# An antibody against a helical face of a Pantoea type III secretion protein

A glutamine sits at the center of this site, hydrogen-bonded to the backbone of the antibody's CDR-H3 loop. It belongs to a helix of the target, a type III secretion protein from Pantoea, and has an aspartate one turn before it and a leucine one turn after. All structures and binding effects here are computed predictions, not measurements.

Target: MREINQTEISAVSGAGLTEFIGNVNDALTQVSALFDNTVKSLAESTVIQDEIALSYKAFGLSVAKTLLSAFSGFLAKLAA

Starting antibody Fv: VH: EVTLKESGPALVKPTQTLTLTCTFSGFSLSDDEVFAGWIRQPPGKALEWLANISAKDEKRYNPSLKNRLTISKDTSKNQVVLTMTNMDPVDTATYYCARIGAGAIDVWGQGTMVTVSS VL: DIQMTQSPSSLSASVGDRVTITCLASEDVLFLLAWYQQKPGKAPKLLIYAIDFLESGVPSRFSGSGSGTDYTLTISSLQPEDFATYYCQQSISSPFTFGGGTKVEIK

Predicted starting complex, target first:
């Protein structure tokens, strides 16, 4: 179990900022899971029409994942 | 097969605290990066999200209820617990436990009806 | 908060009809849009996740579409077991809001 000291709590405990950072990280987790599932489906597919559709979806999800990751990193720096 | 089972009181008096427990079967809360959560539905009304808890113990609450809700999990018992304080008759609803994966609730509990009346 | 406006609130249709239900989000939901089916006295069941991915075991007559803020659930040929209430939900931003529901009734 990670021990959290009072200074760390104070540094990140702005309720609005903490909640917003949490929302971004939750979305990143879910979009990352979608991307992974889509790539797995693409690797297992044998139907060319399905492969094309899954490739477009994987690309869109990779863009969303990248933007959310960059934003999460930016927010982590602001909270420091 | 993954199943979720809600347990708790069927009848609660106004101002009392509700505690609901959800027990996971066929899936370990310690093994994956999925979220668990709670949803409620007043009779004849739409679904309302209450709270989520992530695999890393990060918690989110419906802001309209955030001062009244506490979510926690006990991975040794494979359970998720919701506590809701200061119950009122308008909180009468069916309460559902949920497993959230890939941005959607992929497993729902059967639901437990909670009636709040004097 | 992201509001999910679902329409119509109810509709009547016959077996074999094509049914279209819409969900409007107040903000972009970035692929994190799901549809659920709920029959009376039962828990909801996931139909579609990520806008248009069909959950395992869901009949192919169900499909999802949309982007940005406008989303659609379509049942291509309504069956007797499809008379239920349908909900959309966004999961991009807490609170993870549902639409008000669409009740599909037999005509």
């Amino acid at each position: 179990m990670r021990e959290i000291n009072q200074t760390e709590i104070s540094a990140v405990s702005g309720a609005g900022l903490t909640e917003f950072i949490g929302n971004v990280n939750d979305a990143l987790t879910q979009v990352s899971a979608l991307f992974d599932n889509t790539v797995k489906s693409l690797a297992e597919s044998t139907v060319i029409q399905d492969e094309i559709a899954l490739s477009y979806k994987a690309f869109g999800l990779s863009v969303a994942k990248t933007l959310l990751s960059a934003f999460s990193g930016f927010l982590a720096k602001l909270a420091a | 097969e993954v199943t979720l089972k809600e347990s708790g009181p069927a009848l609660v008096k106004p101002t009392q605290t509700l505690t609901l427990t959800c027990t996971f079967s066929g899936f370990s809360l310690s093994d994956d990066e999925v979220f668990a959560g709670w949803i409620r539905q007043p009779p004849g009304k739409a679904l309302e999200w209450l709270a989520n808890i992530s695999a890393k113990d990060e918690k989110r609450y419906n802001p309209s209820l955030k001062n009244r809700l506490t979510i926690s999990k006990d991975t040794s018992k494979n359970q998720v617990v919701l506590t809701m304080t200061n119950m009122d008759p308008v909180d009468t609803a069916t309460y559902y436990c949920a497993r959230i994966g890939a941005g959607a609730i992929d497993v729902w509990g059967q639901g437990t009806m909670v009636t709040v009346s004097s | 908060d992201i509001q999910m406006t679902q329409s119509p609130s109810s509709l009547s249709a016959s077996v074999g009809d094509r049914v279209t239900i819409t969900c409007l989000a107040s903000e972009d939901v970035l692929f994190l849009l799901a549809w659920y089916q709920q029959k009376p006295g039962k828990a909801p069941k996931l139909l579609i996740y990520a806008i248009d991915f069909l959950e395992s075991g869901v009949p192919s007559r169900f499909s999802g579409s949309g982007s940005g803020t406008d989303y659609t659930l379509t049942i291509s040929s309504l069956q007797p077991e499809d008379f239920a209430t349908y909900y959309c939900q966004q999961s991009i931003s807490s609170p993870f809001t549902f639409g008000g529901g669409t009740k599909v009734e037999i005509k």

Numbering runs sequentially along each chain, without an antibody scheme. Antibody residues are marked heavy or light, and all others are the target's.

The glutamine is Gln30, held by heavy Ala102 and heavy Gly103. To one side, CDR-H2 meets Asp26. To the other, the light chain covers Leu34 and reaches Lys57, which forms a salt bridge with light Asp52.

## The heavy loops around Asp26 and Gln30

The first design carries heavy E33Y, replacing a CDR-H1 glutamate that only grazes Thr29. In the model, it appears to impair binding relative to the start. The variant has no reliable placement on the target, so there are no contacts to explain the loss.

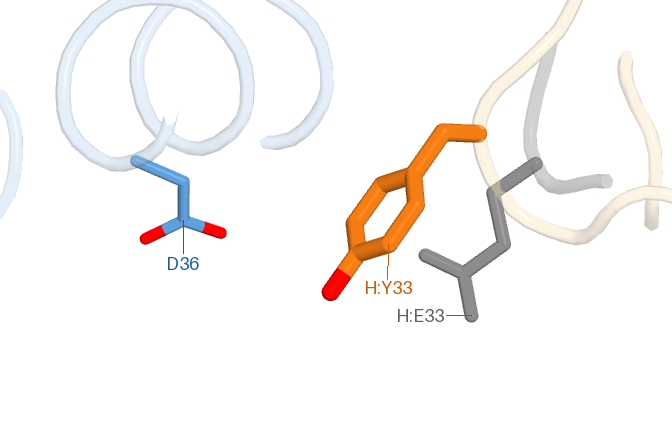
Heavy E33Y near Asp36, laid onto the earlier pose, with the old side chain gray, the new one orange and target residues blue. Here and below, any dashes link polar atoms that lie close in one sampled model; some don't hold up in repeat predictions, and the text doesn't count them.

Heavy R60Y replaces a CDR-H2 arginine that forms a salt bridge with Asp26 and a hydrogen bond to the Gly22 backbone, packing against both residues. Predicted binding goes down against the running best, still the start. No dependable pose emerges, but losing the positive charge beside Asp26 is a plausible cause.

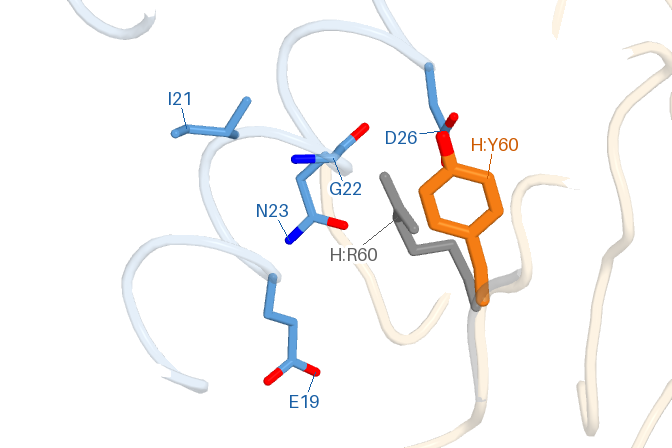
Heavy R60Y laid onto the earlier pose, with Glu19, Ile21, Gly22, Asn23 and Asp26.

The next design combines heavy G103N/light L32Y. The glycine's backbone bonds to Gln30, while the leucine lies against Ala27, Gln30, Val31 and Leu34. The pair is predicted to reduce affinity and is dropped. Its pose is uncertain; larger side chains may crowd Gln30, though neither edit can be blamed alone.

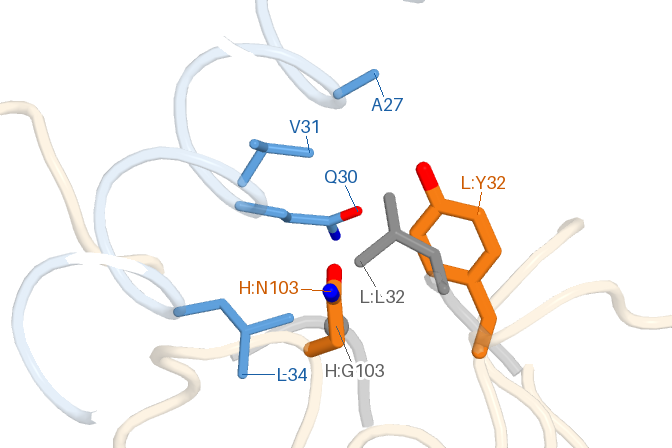
Heavy G103N/light L32Y, with Ala27, Gln30, Val31 and Leu34.

## Along the helix to Ala33 and Asp36

Heavy G101Y puts a ring on a CDR-H3 residue that scarcely reaches Gln30. The prediction flags an affinity gain, and this becomes the running best. The tyrosine packs against Ala33, as heavy Glu33 and heavy Ala102 now also do, and light Phe53 picks up Leu34. Alanine's small side chain probably leaves room for a ring to lie close to the helix.

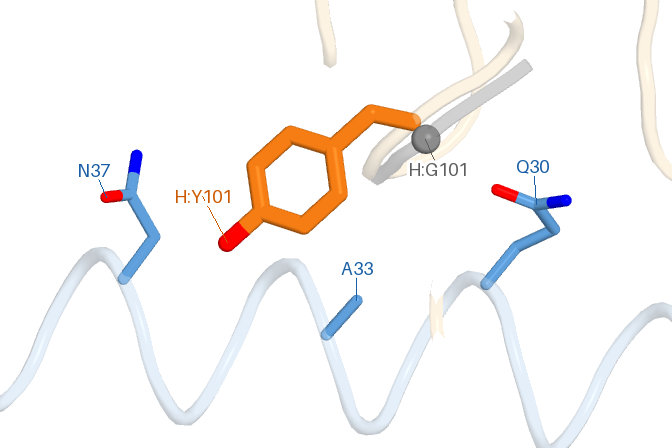
Heavy G101Y, with Gln30, Ala33 and Asn37.

Heavy E33Y returns on this background, where the glutamate rests on Ala33, close to the like charge of Asp36. Against the running best, it ranks higher for predicted binding and is kept. The tyrosine covers Ser32, Ala33 and Asp36 and hydrogen-bonds to the aspartate, while light Ile92 loses its packing on Ala27. Trading repulsion for a hydrogen bond likely helps. Since the same edit loses on the starting design, its benefit seems to depend on heavy Tyr101.

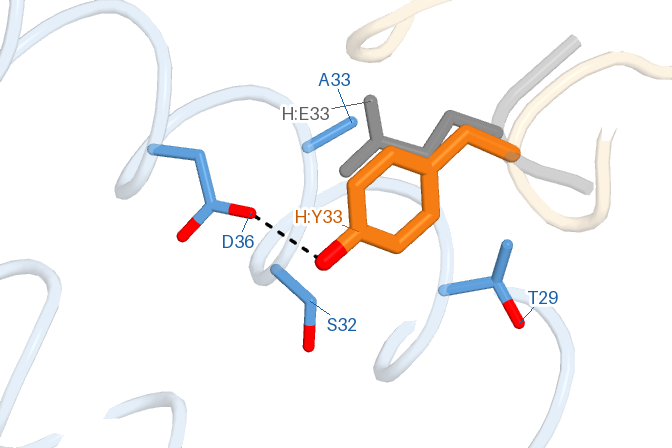
Heavy E33Y, with Thr29, Ser32, Ala33 and Asp36.

## The light-chain patch and the Asp26 flank

Light L32M exchanges the CDR-L1 leucine, now against Ala27, Gln30 and Val31, for an unbranched side chain. As modeled, it appears to weaken binding, and leucine stays. Methionine retains Gln30 and Val31 but misses Ala27, suggesting that shape matters here as well as hydrophobicity.

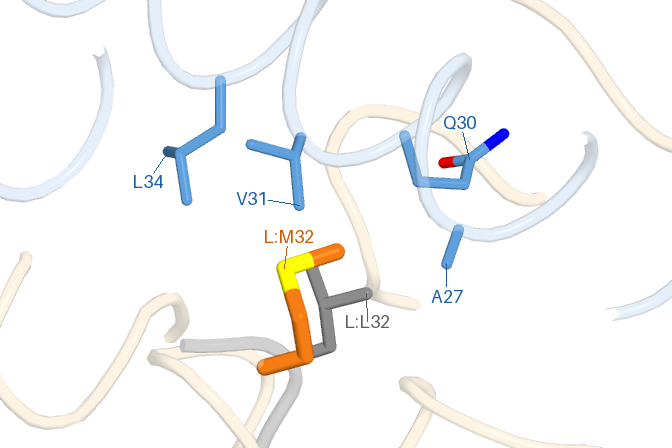
Light L32M, with Ala27, Gln30, Val31 and Leu34.

Heavy S54N/light F53Y changes both flanks. The serine has no persistent contact, and the phenylalanine leans on Thr38 and Lys57. Computed binding goes up, and both edits carry forward. The asparagine hydrogen-bonds to Asp26, while the tyrosine bonds to Thr38 and packs against Leu54 and Lys57. Heavy Tyr33 gains Thr29 and light Leu30 gains Leu68, although heavy Tyr101 loses packing on Asn37. Either new hydrogen bond could contribute, and this design cannot separate them.

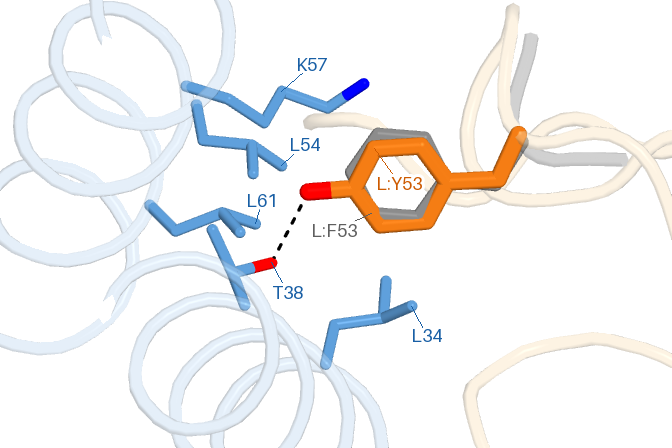
Light F53Y, with Leu34, Thr38, Leu54, Lys57 and Leu61.

Heavy R60E/light Y53F replaces the arginine that holds Gly22 and Asp26, together with the tyrosine bonded to Thr38. The pair is predicted to reduce affinity sharply and is discarded. The glutamate lies against Asn23 and Asp26, acid beside acid, and heavy Asn54 loses its bond to Asp26. The phenylalanine contacts Leu34, Leu54 and Lys57 but cannot bond to Thr38. Charge reversal is the likelier culprit, though it is not tested alone.

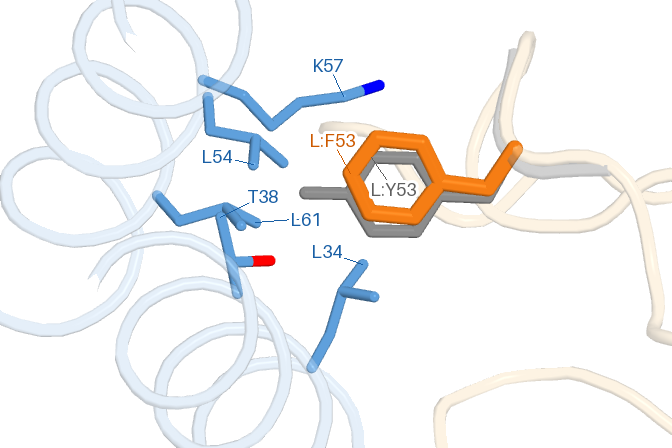
Light Y53F, with Leu34, Thr38, Leu54, Lys57 and Leu61.

Heavy D32S/light L32K alters an aspartate that brushes Thr29 and the leucine over Ala27, Gln30 and Val31. The model flags a large affinity loss, and neither edit is kept. The serine remains marginal. The lysine hydrogen-bonds to Gln30, but the antibody shifts and, despite new contacts elsewhere, CDR-H3 loses its backbone bonds to that glutamine. A charge on this largely nonpolar patch may unseat the loop, although the serine's share is unknown.

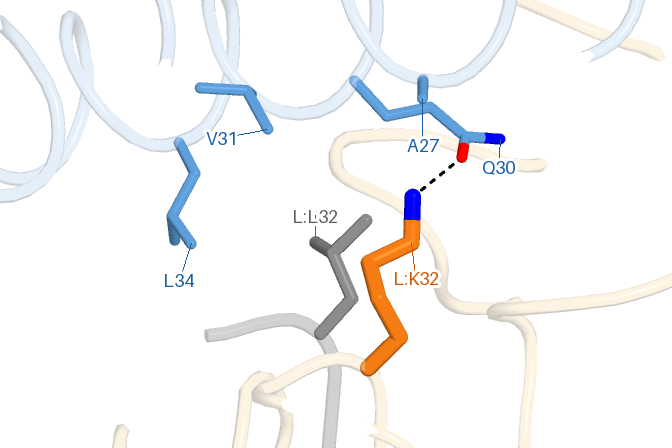
Light L32K, with Ala27, Gln30, Val31 and Leu34.

Heavy F35I replaces a CDR-H1 ring spanning Asp26, Thr29 and Gln30. It ranks below the running best for predicted binding and is set aside. Isoleucine no longer reaches Thr29, nor does heavy Tyr33. Light Leu30 loses Leu68 and light Phe31 loses Ala64, while heavy Arg60 gains Asn23. The broad ring probably helps seat both chains.

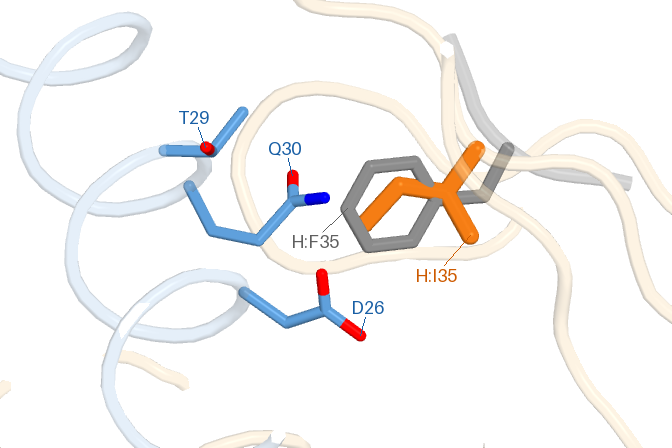
Heavy F35I, with Asp26, Thr29 and Gln30.

## Around Leu34 and Asn37

Heavy A102Q lengthens a residue that touches Leu34 and bonds to Gln30 through its backbone. In the model it appears to enhance binding, making a new running best. Glutamine preserves those contacts, packs along Ala33 and Asn37, and hydrogen-bonds to Asn37. Heavy Tyr33 gains a backbone hydrogen bond with Gln30, while heavy Tyr101 gives up Ala33. The side chain seems well matched, with methylenes crossing nonpolar surface and an amide meeting another amide.

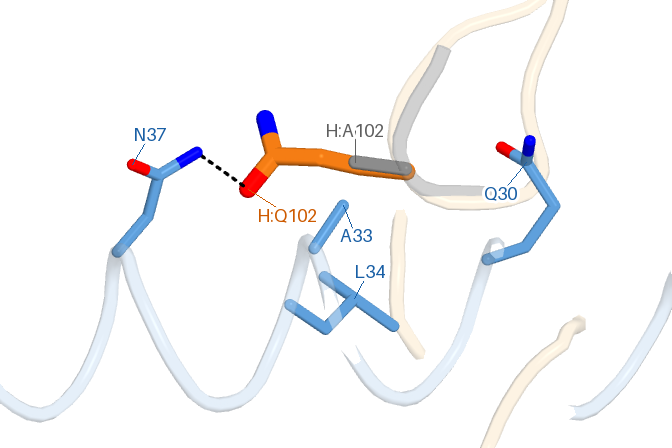
Heavy A102Q, with Gln30, Ala33, Leu34 and Asn37.

Light Y49F removes the hydroxyl from a framework tyrosine resting on Leu34. Predicted binding is essentially flat, so tyrosine stays. Phenylalanine makes the same contact, which suggests that the ring is sufficient.

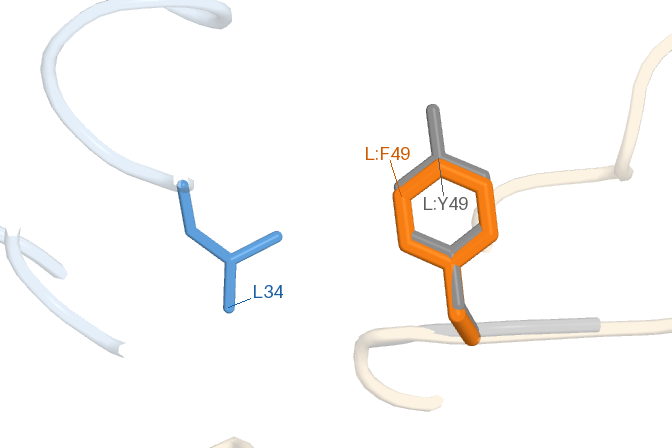
Light Y49F beside Leu34.

## The edge near Asn23, Asp26 and Ala27

Heavy N54R replaces the asparagine hydrogen-bonded to Asp26. It is predicted to be roughly neutral for affinity and is not adopted. Arginine forms a salt bridge with Asp26 and both packs against and bonds to Thr29, while heavy Arg60 gains a salt bridge with Glu19. The cost of ordering and desolvating a long, charged side chain may offset these additions.

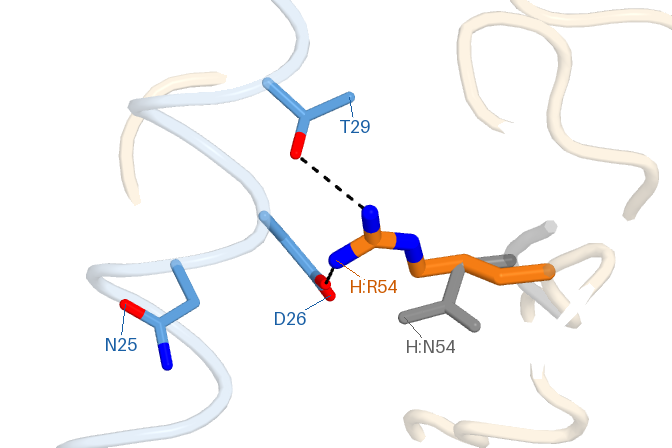
Heavy N54R, with Asn25, Asp26 and Thr29.

Light S93H enlarges a CDR-L3 serine that just skims Asn23. The model flags little change in affinity, and the running best stands. Histidine reaches Thr7, Phe20 and Asn23; the contacts do not explain why this brings no gain.

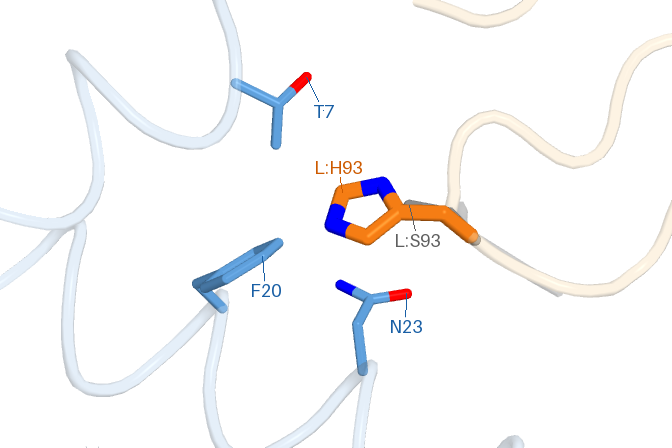
Light S93H, with Thr7, Phe20 and Asn23.

Light S94A changes the neighboring serine, which has side-chain and backbone hydrogen bonds with Asn23. It ranks about level with the running best for predicted binding and is not kept. Alanine hardly meets Asn23, while light Ile92 regains Ala27. The lost bonds may be worth little more than bonds to water.

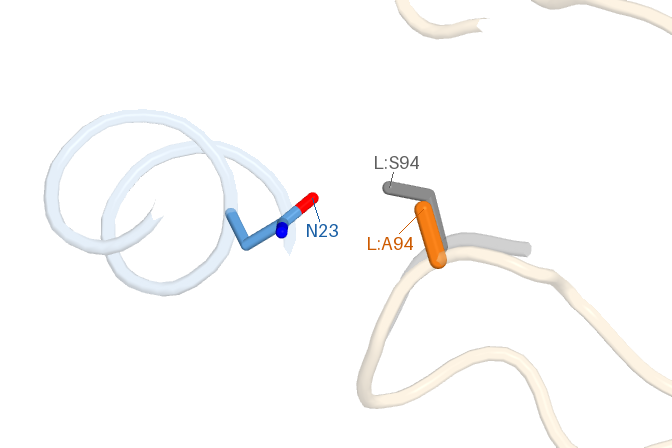
Light S94A beside Asn23.

Light I92M replaces an isoleucine in glancing contact with Asn23 and Ala27. Modeled binding appears largely unaffected, so isoleucine remains. Methionine settles against Ala27, perhaps too small a gain in packing to matter.

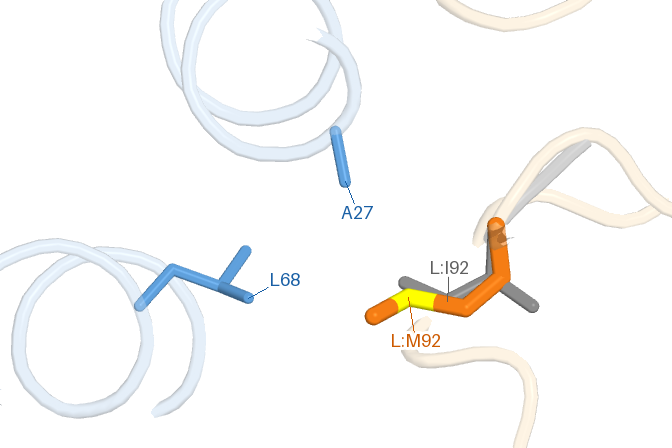
Light I92M, with Ala27 and Leu68.

## The whole interface

The overall best design carries heavy E33Y/S54N/G101Y/A102Q and light F53Y. Its predicted binding is far better than that of the start, and its interface is modeled with confidence.

Final antibody Fv: VH: EVTLKESGPALVKPTQTLTLTCTFSGFSLSDDYVFAGWIRQPPGKALEWLANINAKDEKRYNPSLKNRLTISKDTSKNQVVLTMTNMDPVDTATYYCARIYQGAIDVWGQGTMVTVSS VL: DIQMTQSPSSLSASVGDRVTITCLASEDVLFLLAWYQQKPGKAPKLLIYAIDYLESGVPSRFSGSGSGTDYTLTISSLQPEDFATYYCQQSISSPFTFGGGTKVEIK

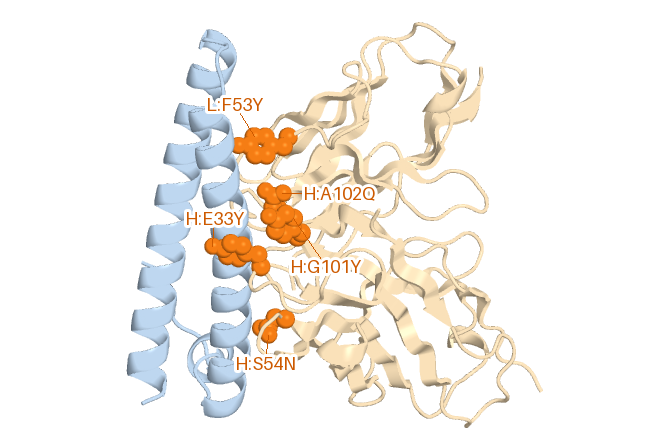
The final complex, with the target pale blue, the antibody pale orange and side chains that differ from the start as orange spheres.

The predictions favor a binder that holds Gln30 with the backbone of heavy positions 102 and 103, flanked by an aromatic ring at heavy 35 and a branched, nonpolar leucine at light 32. Along Ala33, Asp36 and Asn37, they favor side chains that both pack and hydrogen-bond: tyrosine at heavy 101, which bonds to Asn37 in the final model, tyrosine at heavy 33 once that ring is present, and glutamine at heavy 102.

Asp26 appears best served by arginine at heavy 60, with asparagine or arginine about equal at heavy 54. Around Leu34 and Lys57, the favored design keeps rings at light 31, 49 and 53 and an acid at light 52, though light 31 and 52 are never varied and light Tyr53 gains only in company with heavy Asn54.

The predictions argue against a smaller side chain at heavy 35 and, from paired edits, against an acid at heavy 60 or added bulk or charge at light 32 and heavy 103 where they meet Gln30. Extra contacts from CDR-L3 bring no clear predicted benefit.